# Variants of a nanobody designed against YcnE

The target is the putative monooxygenase YcnE from Bacillota.

Target sequence: MITIIAKFNVLNGSVDEFKKCAVNVVRDTRKEKGNLAYKIYQSREDATKFTFIEEWLNDTAIEQHNNAKHFLQFLEDIKPLTEGDVQIEQLIKVPSVFC

Starting nanobody, numbered sequentially along the chain: EVQLVESGGGLVKPGGSLRLSCAASGLNVRTMNMAWFRQAPGKEREFVSAIAFLDRTKYARSVKGRFTISRDNAKNSLYLQMNSLRAEDTAVYYCAAVSYLRITTDPNEFDYWGQGTLVTVSS

Predicted complex (target, then binder):
């Protein structure tokens, strides 16, 4: 299981349009067999900052997502709505048995 | 199998121009962080330019304003347009790629590399 954190900087004035794009890609990504979770969050401190929190079965699931039509369309749609670098981190869960 | 194949290197006079190409197979350049690195004889491999998967670009200070990185998603290829070439630009130029999930300019973190193409800038 692989968790991905992806952070986007949205242009002022593009927030509502970005939300529409994000809701659509979330809906379609949740249909992918290898997707365990896919959620979009807006920062409470800065309304232009958005974070995807994703859970994937394995690297094969992530590769299939990266080539999916709905994800490629999302990337095209948000390119004019965003700026700067996308901050991405891949995580593995620390087992709860150590707590 | 992933392959990156550079071409377009050669001999050019100072002030001249060259365009390097990197043809990719086994990966999709659209969803990659792509970069050019170079290595002069006796020197460490150094960063030249990168293009992130949303077409955000970065340039080393020594090449900014003279070099332009680009990619063609339809041809699955990466390019480096090099203008106003100097003797200091003489090096083997390498194409490199890493998944968009690893945003980096550190050569040690790139997963895929081409064989290199030699650029010689000489009078």
């Amino acid at each position: 299981m692989i968790t991905i954190i992806a952070k986007f900087n949205v242009l002022n004035g593009s927030v509502d349009e970005f939300k529409k794009c994000a809701v659509n890609v979330v809906r379609d990504t949740r249909k992918e067999k290898g997707n365990l979770a896919y959620k979009i969050y807006q920062s409470r401190e800065d309304a232009t900052k958005f974070t995807f929190i994703e859970e994937w079965l394995n690297d094969t699931a992530i590769e299939q997502h990266n080539n999916a039509k709905h994800f490629l369309q999302f990337l095209e749609d948000i390119k004019p709505l965003t700026e700067g670098d996308v901050q991405i981190e891949q995580l593995i869960k620390v087992p709860s048995v150590f707590c | 199998e992933v392959q990156l194949v550079e071409s377009g290197g050669g001999l050019v006079k100072p002030g001249g121009s060259l365009r390097l190409s990197c043809a990719a197979s086994g990966l999709n350049v659209r969803t990659m962080n792509m970069a050019w690195f170079r290595q002069a004889p006796g020197k460490e491999r150094e960063f030249v330019s990168a293009i992130a998967f949303l077409d955000r670009t970065k340039y080393a200070r020594s090449v900014k304003g003279r070099f332009t990185i680009s990619r063609d998603n339809a041809k699955n290829s990466l390019y480096l347009q090099m203008n106003s070439l100097r003797a200091e630009d003489t090096a083997v130029y390498y194409c490199a790629a890493v998944s968009y999930l690893r945003i980096t300019t550190d050569p040690n973190e790139f997963d895929y590399w081409g064989q290199g193409t030699l650029v010689t800038v000489s009078s």

All structures and outcomes here come from computed predictions of the interface rather than from measurements.

## 1. L54W

The first mutant put tryptophan in place of the binder's CDR2 Leu54, which lay against target Phe8, Leu75 and Val86. With L54W, the nanobody was predicted to grip the target worse, so the starting sequence remained the working design. The mutant could not be placed reliably on the target. My inference is that the indole was too bulky for this hydrophobic patch.

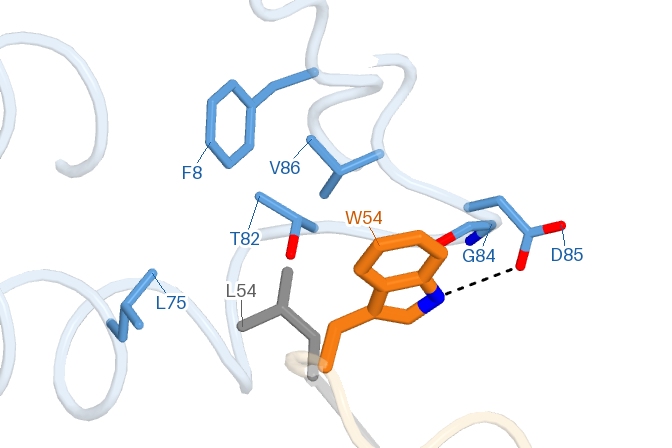
L54W near target Phe8, Leu75 and Val86, with the old side chain gray, the new one orange and target residues blue. These views use one predicted model apiece and draw its polar contacts as dashes; only those that persist from model to model count as bonds in the text.

## 2. R56L

Leucine replaced the binder's CDR2 Arg56, which hydrogen-bonded to the backbone of target Thr82 and Gly84 and to the Thr82 side chain, while resting against Glu83 and Gly84. There was reason to expect weaker binding with R56L, and it was dropped. No dependable bound arrangement emerged. A leucine side chain cannot donate hydrogen bonds, which probably left this target loop without its partner.

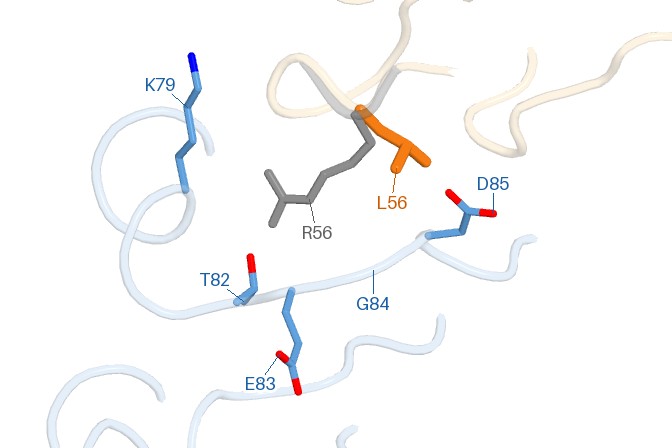
R56L laid onto the earlier design's pose, beside target Thr82, Glu83 and Gly84.

## 3. R30Q

In the binder's CDR1, Arg30, which leaned on target Leu72, became glutamine. In summary, R30Q was a predicted improvement, and this mutant became the working design. Gln30 kept the packing and added hydrogen bonds to the target's Leu72 backbone and Glu76, although binder Leu101 lost contact with target Ile88. The shorter amide seemed better placed than arginine to meet the polar groups of this helix.

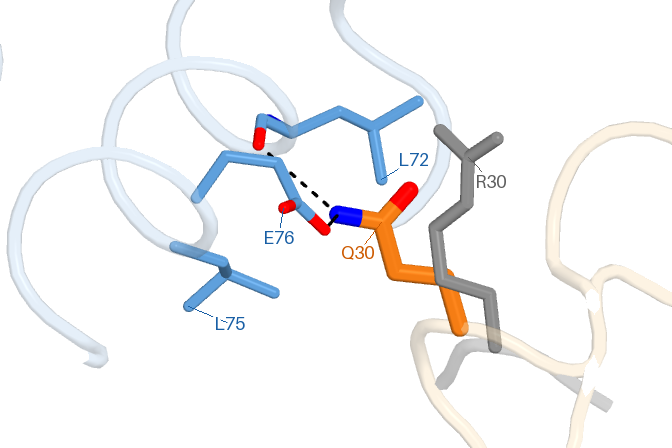
R30Q beside target Leu72, Leu75 and Glu76.

## 4. R56L

Leucine was tried at binder position 56 again, now alongside Gln30, with the arginine still holding target Thr82, Glu83 and Gly84. My read on R56L from this prediction was a probable large loss in affinity, and Arg56 stayed. Again the complex had no trustworthy geometry, suggesting that the CDR1 hydrogen bonds could not substitute for those to the target loop.

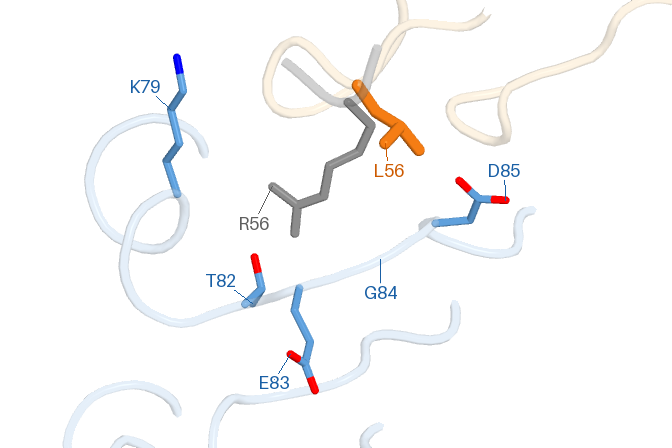
R56L with target Lys79 and the loop from Thr82 to Asp85.

## 5. F53S

Serine replaced the binder's CDR2 Phe53, whose ring in the working design touched target Phe8, Phe71, Leu75, Val86 and Ile88. The modelled interaction between the target and the F53S variant suffered badly, and the mutation was discarded. The binding mode became uncertain. A small hydroxyl-bearing side chain presumably could not cover this nonpolar surface, where helix and strand residues meet.

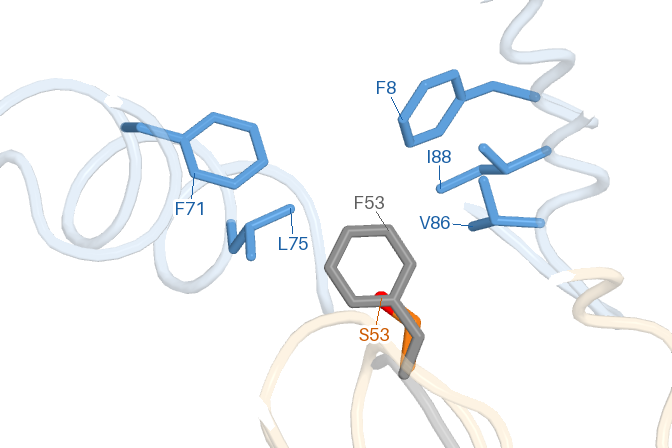
F53S among target Phe8, Phe71, Leu75, Val86 and Ile88.

## 6. L54Q

Binder Leu54, now nestled against target Phe8, Leu75, Ile78 and Val86, was changed to glutamine. With L54Q, the binder was predicted to grip far worse, so leucine was retained. The model offered no convincing placement. Glutamine is close to leucine in size, which points to polarity as the likely problem: burying an amide among hydrocarbon side chains costs hydration without repaying it in hydrogen bonds.

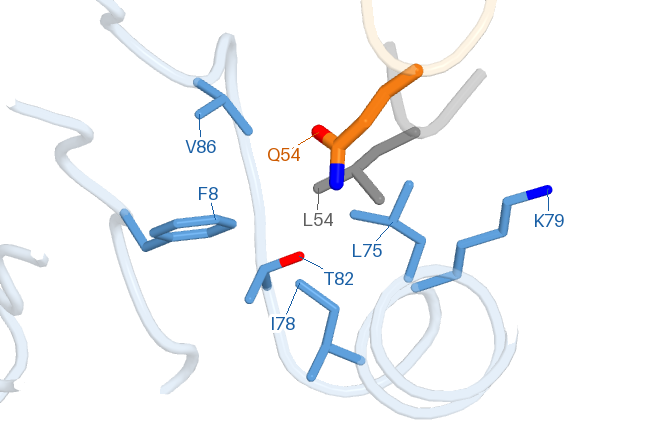
L54Q facing target Phe8, Leu75, Ile78 and Val86.

## 7. K58S

The binder's CDR2 Lys58, which only grazed target Asp85, was shortened to serine. Binding with K58S was expected to be neither stronger nor weaker, and the working design kept its lysine. Ser58 made no persistent contact with the target. Despite their opposite charges, the lysine and aspartate apparently contributed little, as is common for loosely associated surface pairs.

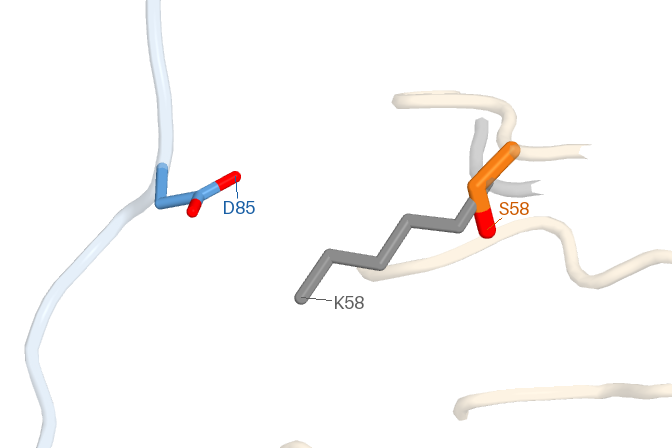
K58S next to target Asp85.

## 8. R56K

Lysine took the place of binder Arg56, preserving the positive charge of the residue that bonded to target Thr82 and Gly84 and lay along Glu83. The computed verdict on R56K was a setback, and it was not kept. Lys56 retained a hydrogen bond to the target's Gly84 backbone but lost the Thr82 bonds and the packing. Charge alone seemed insufficient, probably because the broad, flat guanidinium can span acceptors that a single amino group cannot.

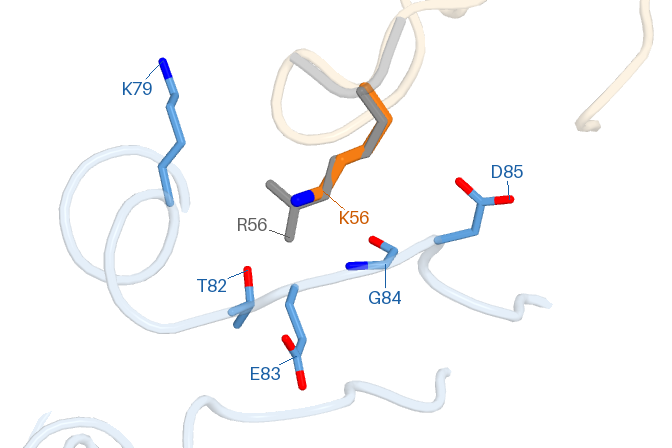
R56K alongside target Thr82, Glu83 and Gly84.

## 9. F53L

Binder Phe53, in contact with target Phe8, Phe71, Leu75, Val86 and Ile88, was exchanged for leucine. I read the prediction for F53L as a probable gain in affinity, and it joined R30Q in the working design. Leu53 touched only target Leu75 and Val86, so the contacts alone did not explain the gain. Taken with the serine result, this suggested that the site needed a hydrophobic group but accommodated a branched aliphatic one more comfortably than a ring.

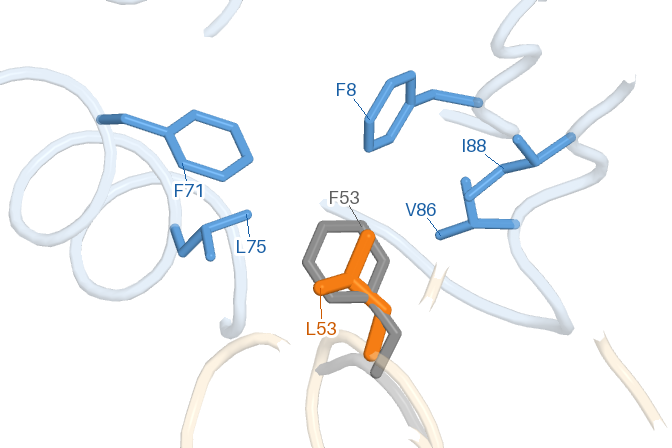
F53L with target Phe8, Phe71, Leu75, Val86 and Ile88.

## 10. R56Q

This mutant substituted glutamine for binder Arg56, which still engaged the target loop from Thr82 to Gly84. The predicted interaction with the R56Q variant suffered greatly, and the working design was unchanged. Gln56 hydrogen-bonded to the backbone of target Gly84 and Val86 and lay against Asp85, while binder Thr31 gained a bond to the backbone of target Asn66. These new contacts apparently could not make up for losing the charge and the hold on target Thr82.

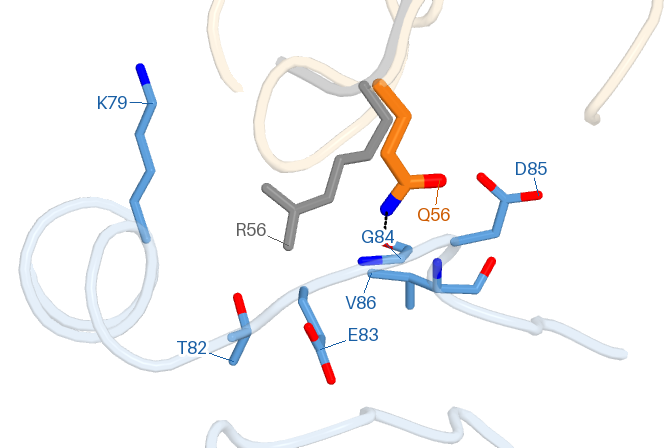
R56Q near target Thr82, Gly84, Asp85 and Val86.

## 11. E109K

A change to lysine reversed the charge of the binder's CDR3 Glu109, which had no lasting contact with the target. With E109K, the nanobody's modelled grip was worse, so glutamate stayed. Lys109 did not engage the target either. Elsewhere, binder Gln30 lost its bond to the target's Leu72 backbone, framework Asn73 its bond to target Glu76, and CDR3 Tyr100 its packing against target Phe71, while binder Asn28 gained a hydrogen bond to target Asn67. The effect looked indirect, perhaps acting through loop conformation or overall charge.

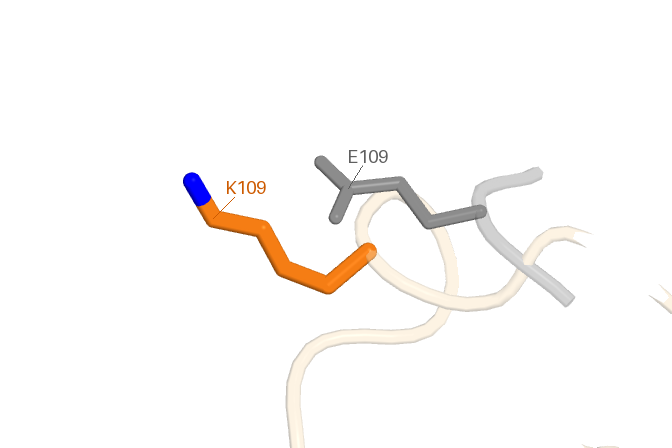
E109K, with no target residue near enough to be drawn.

## 12. Q30G

Glycine removed the side chain of binder Gln30, which rested on target Leu72 and hydrogen-bonded to its backbone and to target Glu76. There was reason to expect that Q30G weakened binding, and it was set aside. Gly30 had no stable hold on the target, and binder Asn73 also lost its bond to target Glu76. A new hydrogen bond from binder Asn28 to target Asn67 seemingly did not compensate for releasing that part of the helix.

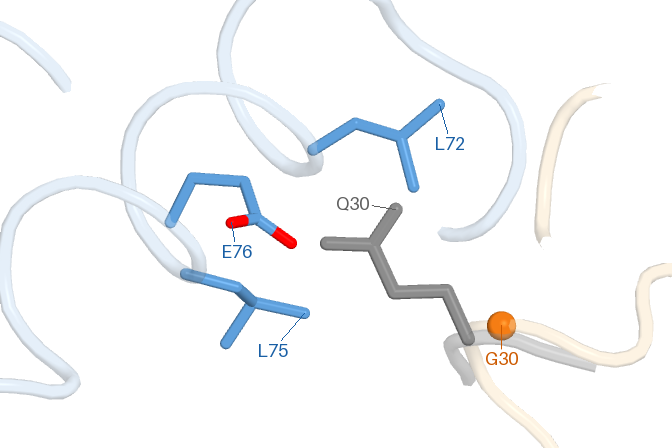
Q30G opposite target Leu72, Leu75 and Glu76.

## 13. R56A

Binder Arg56, the partner of target Thr82, Glu83 and Gly84, was trimmed to alanine. In short, R56A was a severe predicted setback and was not carried forward. The nanobody had no well-defined position on the target. A methyl group offers neither reach nor hydrogen-bond donors, consistent with the idea that this loop depended on the full arginine side chain.

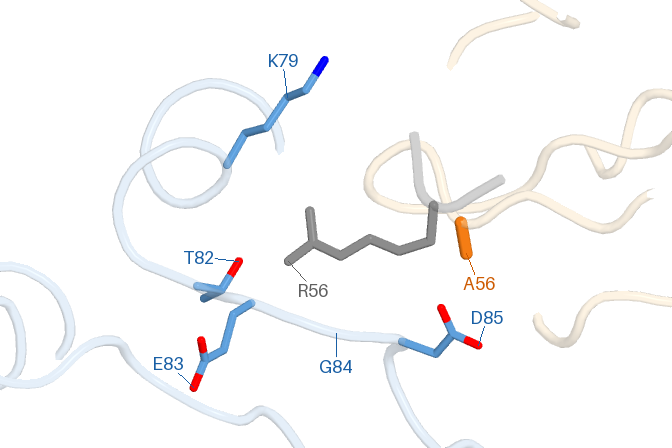
R56A by target Lys79, Thr82, Glu83 and Gly84.

## 14. N28D

Aspartate replaced the binder's CDR1 Asn28, which lightly brushed target Asn66, Asn67 and Leu72. My read on N28D was a probable loss in computed affinity, and asparagine remained. Asp28 settled against target Leu72, which did not in itself account for the decline. One possibility is the cost of partly burying a carboxylate beside a nonpolar side chain.

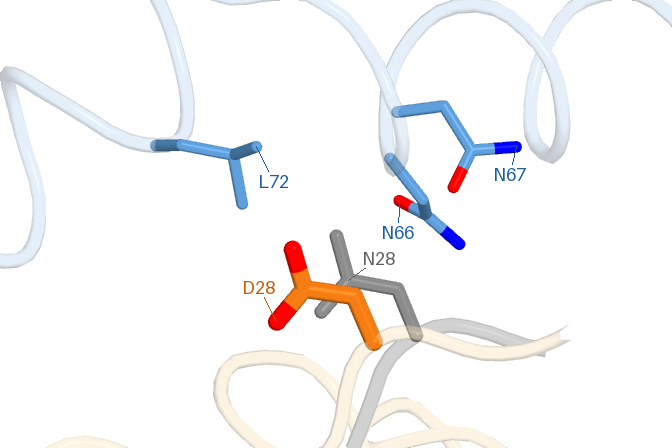
N28D close to target Asn66, Asn67 and Leu72.

## 15. T31V

The binder's CDR1 Thr31, which sat against target Asn66 and Phe71, became valine, exchanging a hydroxyl for a methyl. The predicted interaction between the target and the T31V variant benefited, and the mutation entered the working design. Val31 kept the contact with target Phe71 and gave up that with Asn66. Since the two side chains have nearly the same shape, the likely advantage was a wholly nonpolar surface against the aromatic ring.

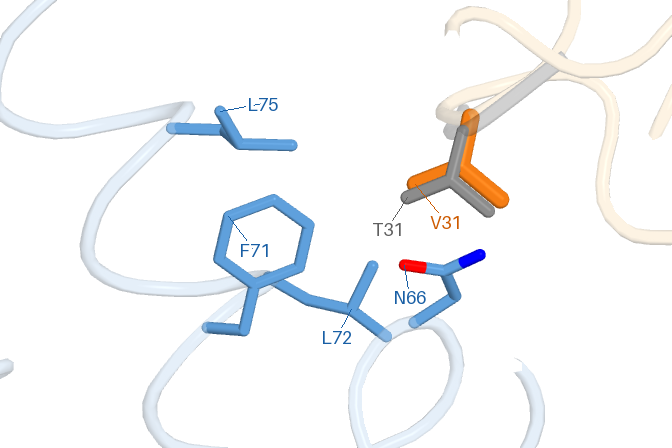
T31V amid target Asn66, Phe71, Leu72 and Leu75.

## 16. L53E

Glutamate was introduced at binder Leu53, which contacted target Leu75 and Val86. With L53E, the binder was computed to hold the target far less well, and leucine was kept. No reliable docking geometry was obtained. Forcing a charge against this hydrophobic surface probably carried a heavy desolvation penalty, in line with the poor showing of polar serine here.

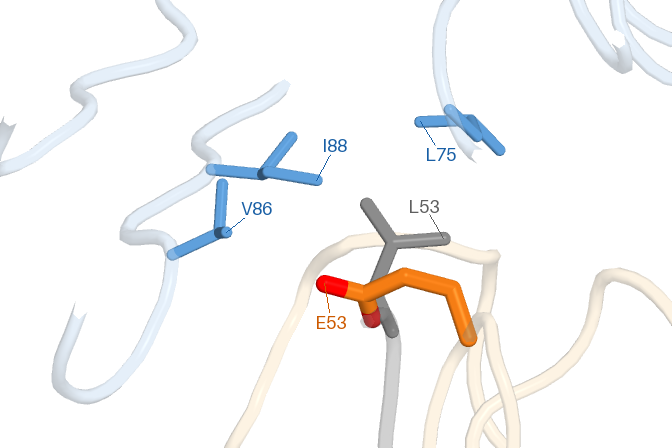
L53E beside target Leu75, Val86 and Ile88.

## 17. Q30L

Binder Gln30, with its hydrogen bonds to the target's Leu72 backbone and Glu76, was mutated to leucine. Q30L was expected to make binding much weaker and was rejected. Leu30 only skimmed target Leu72. Binder Val31 also came away from target Phe71, and binder Asn73 and Tyr100 lost their hydrogen bonds to target Glu76 and Asn66, respectively. Bulk without hydrogen-bonding ability may have displaced the neighbouring contacts, which would explain why leucine cost more than glycine had.

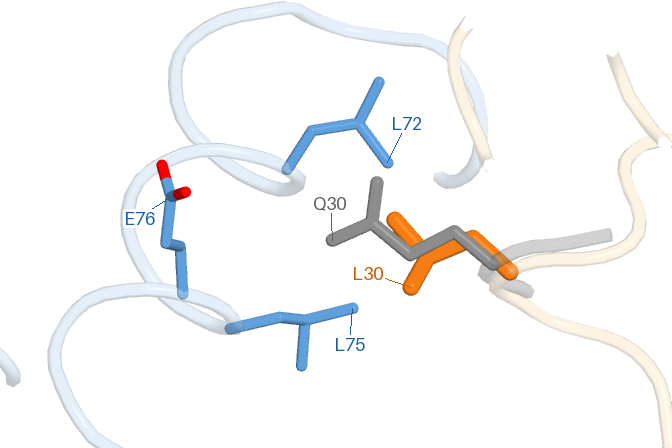
Q30L with target Leu72, Leu75 and Glu76.

## 18. V29T

Threonine replaced the binder's CDR1 Val29, which did not consistently touch the target. V29T amounted to a neutral change in the prediction, and the working design retained valine. Thr29 likewise formed no regular contact. The hydrogen bond from binder Asn73 to target Glu76 disappeared, suggesting that this bond mattered little on its own.

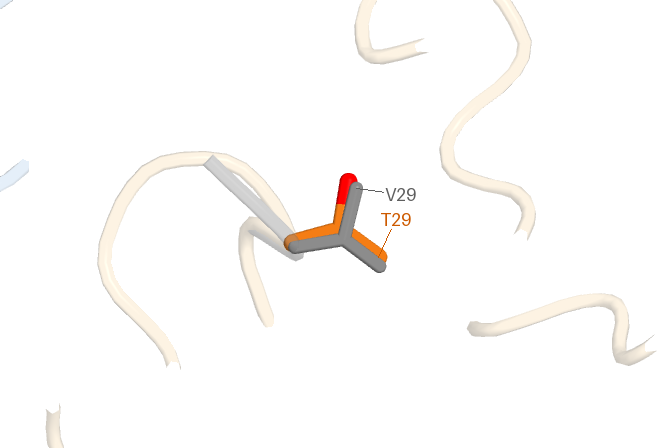
V29T, with no target residue within drawing range.

## The best design and what the target wants

The best-ranked design carried R30Q, T31V and F53L, and was predicted to bind far better than the start, with a confidently modelled interface.

Final sequence: EVQLVESGGGLVKPGGSLRLSCAASGLNVQVMNMAWFRQAPGKEREFVSAIALLDRTKYARSVKGRFTISRDNAKNSLYLQMNSLRAEDTAVYYCAAVSYLRITTDPNEFDYWGQGTLVTVSS

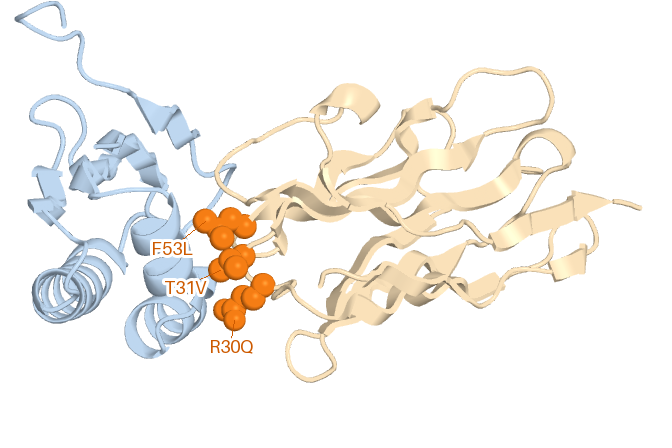
The whole final complex, with the target pale blue, the binder pale orange and the side chains changed by R30Q, T31V and F53L as orange spheres.

The predictions favored medium-sized hydrophobic side chains over the target surface around Leu75 and Val86. Leucine was the best residue tried at both binder positions 53 and 54: aromatic rings did less well, and polar or charged replacements did much worse. Nearby, nonpolar valine at binder position 31 was preferred to threonine against target Phe71.

Around that patch, the predictions favored specific hydrogen-bonding groups. Binder Arg56 held the target loop at Thr82 and Gly84, and no substitute tried, even lysine, matched it. Binder Gln30 suited the target helix at Leu72 and Glu76 better than arginine, glycine or leucine.

The final model also had binder Asp55 in a salt bridge with target Lys79, binder Tyr100 bonded to target Asn66 and lying against Phe71 and Ile88, and binder Leu101 covering target Ile4, Ile88 and Gln90. These positions were never varied, so their preferences remain untested. Binder Lys58 formed a salt bridge with target Asp85, although serine had been tolerated there earlier, as had threonine at binder position 29.

On these predictions, a binder should keep Gln30, Val31, Leu53, Leu54 and Arg56, and avoid polar groups on the hydrophobic patch, aspartate at position 28 and lysine at position 109.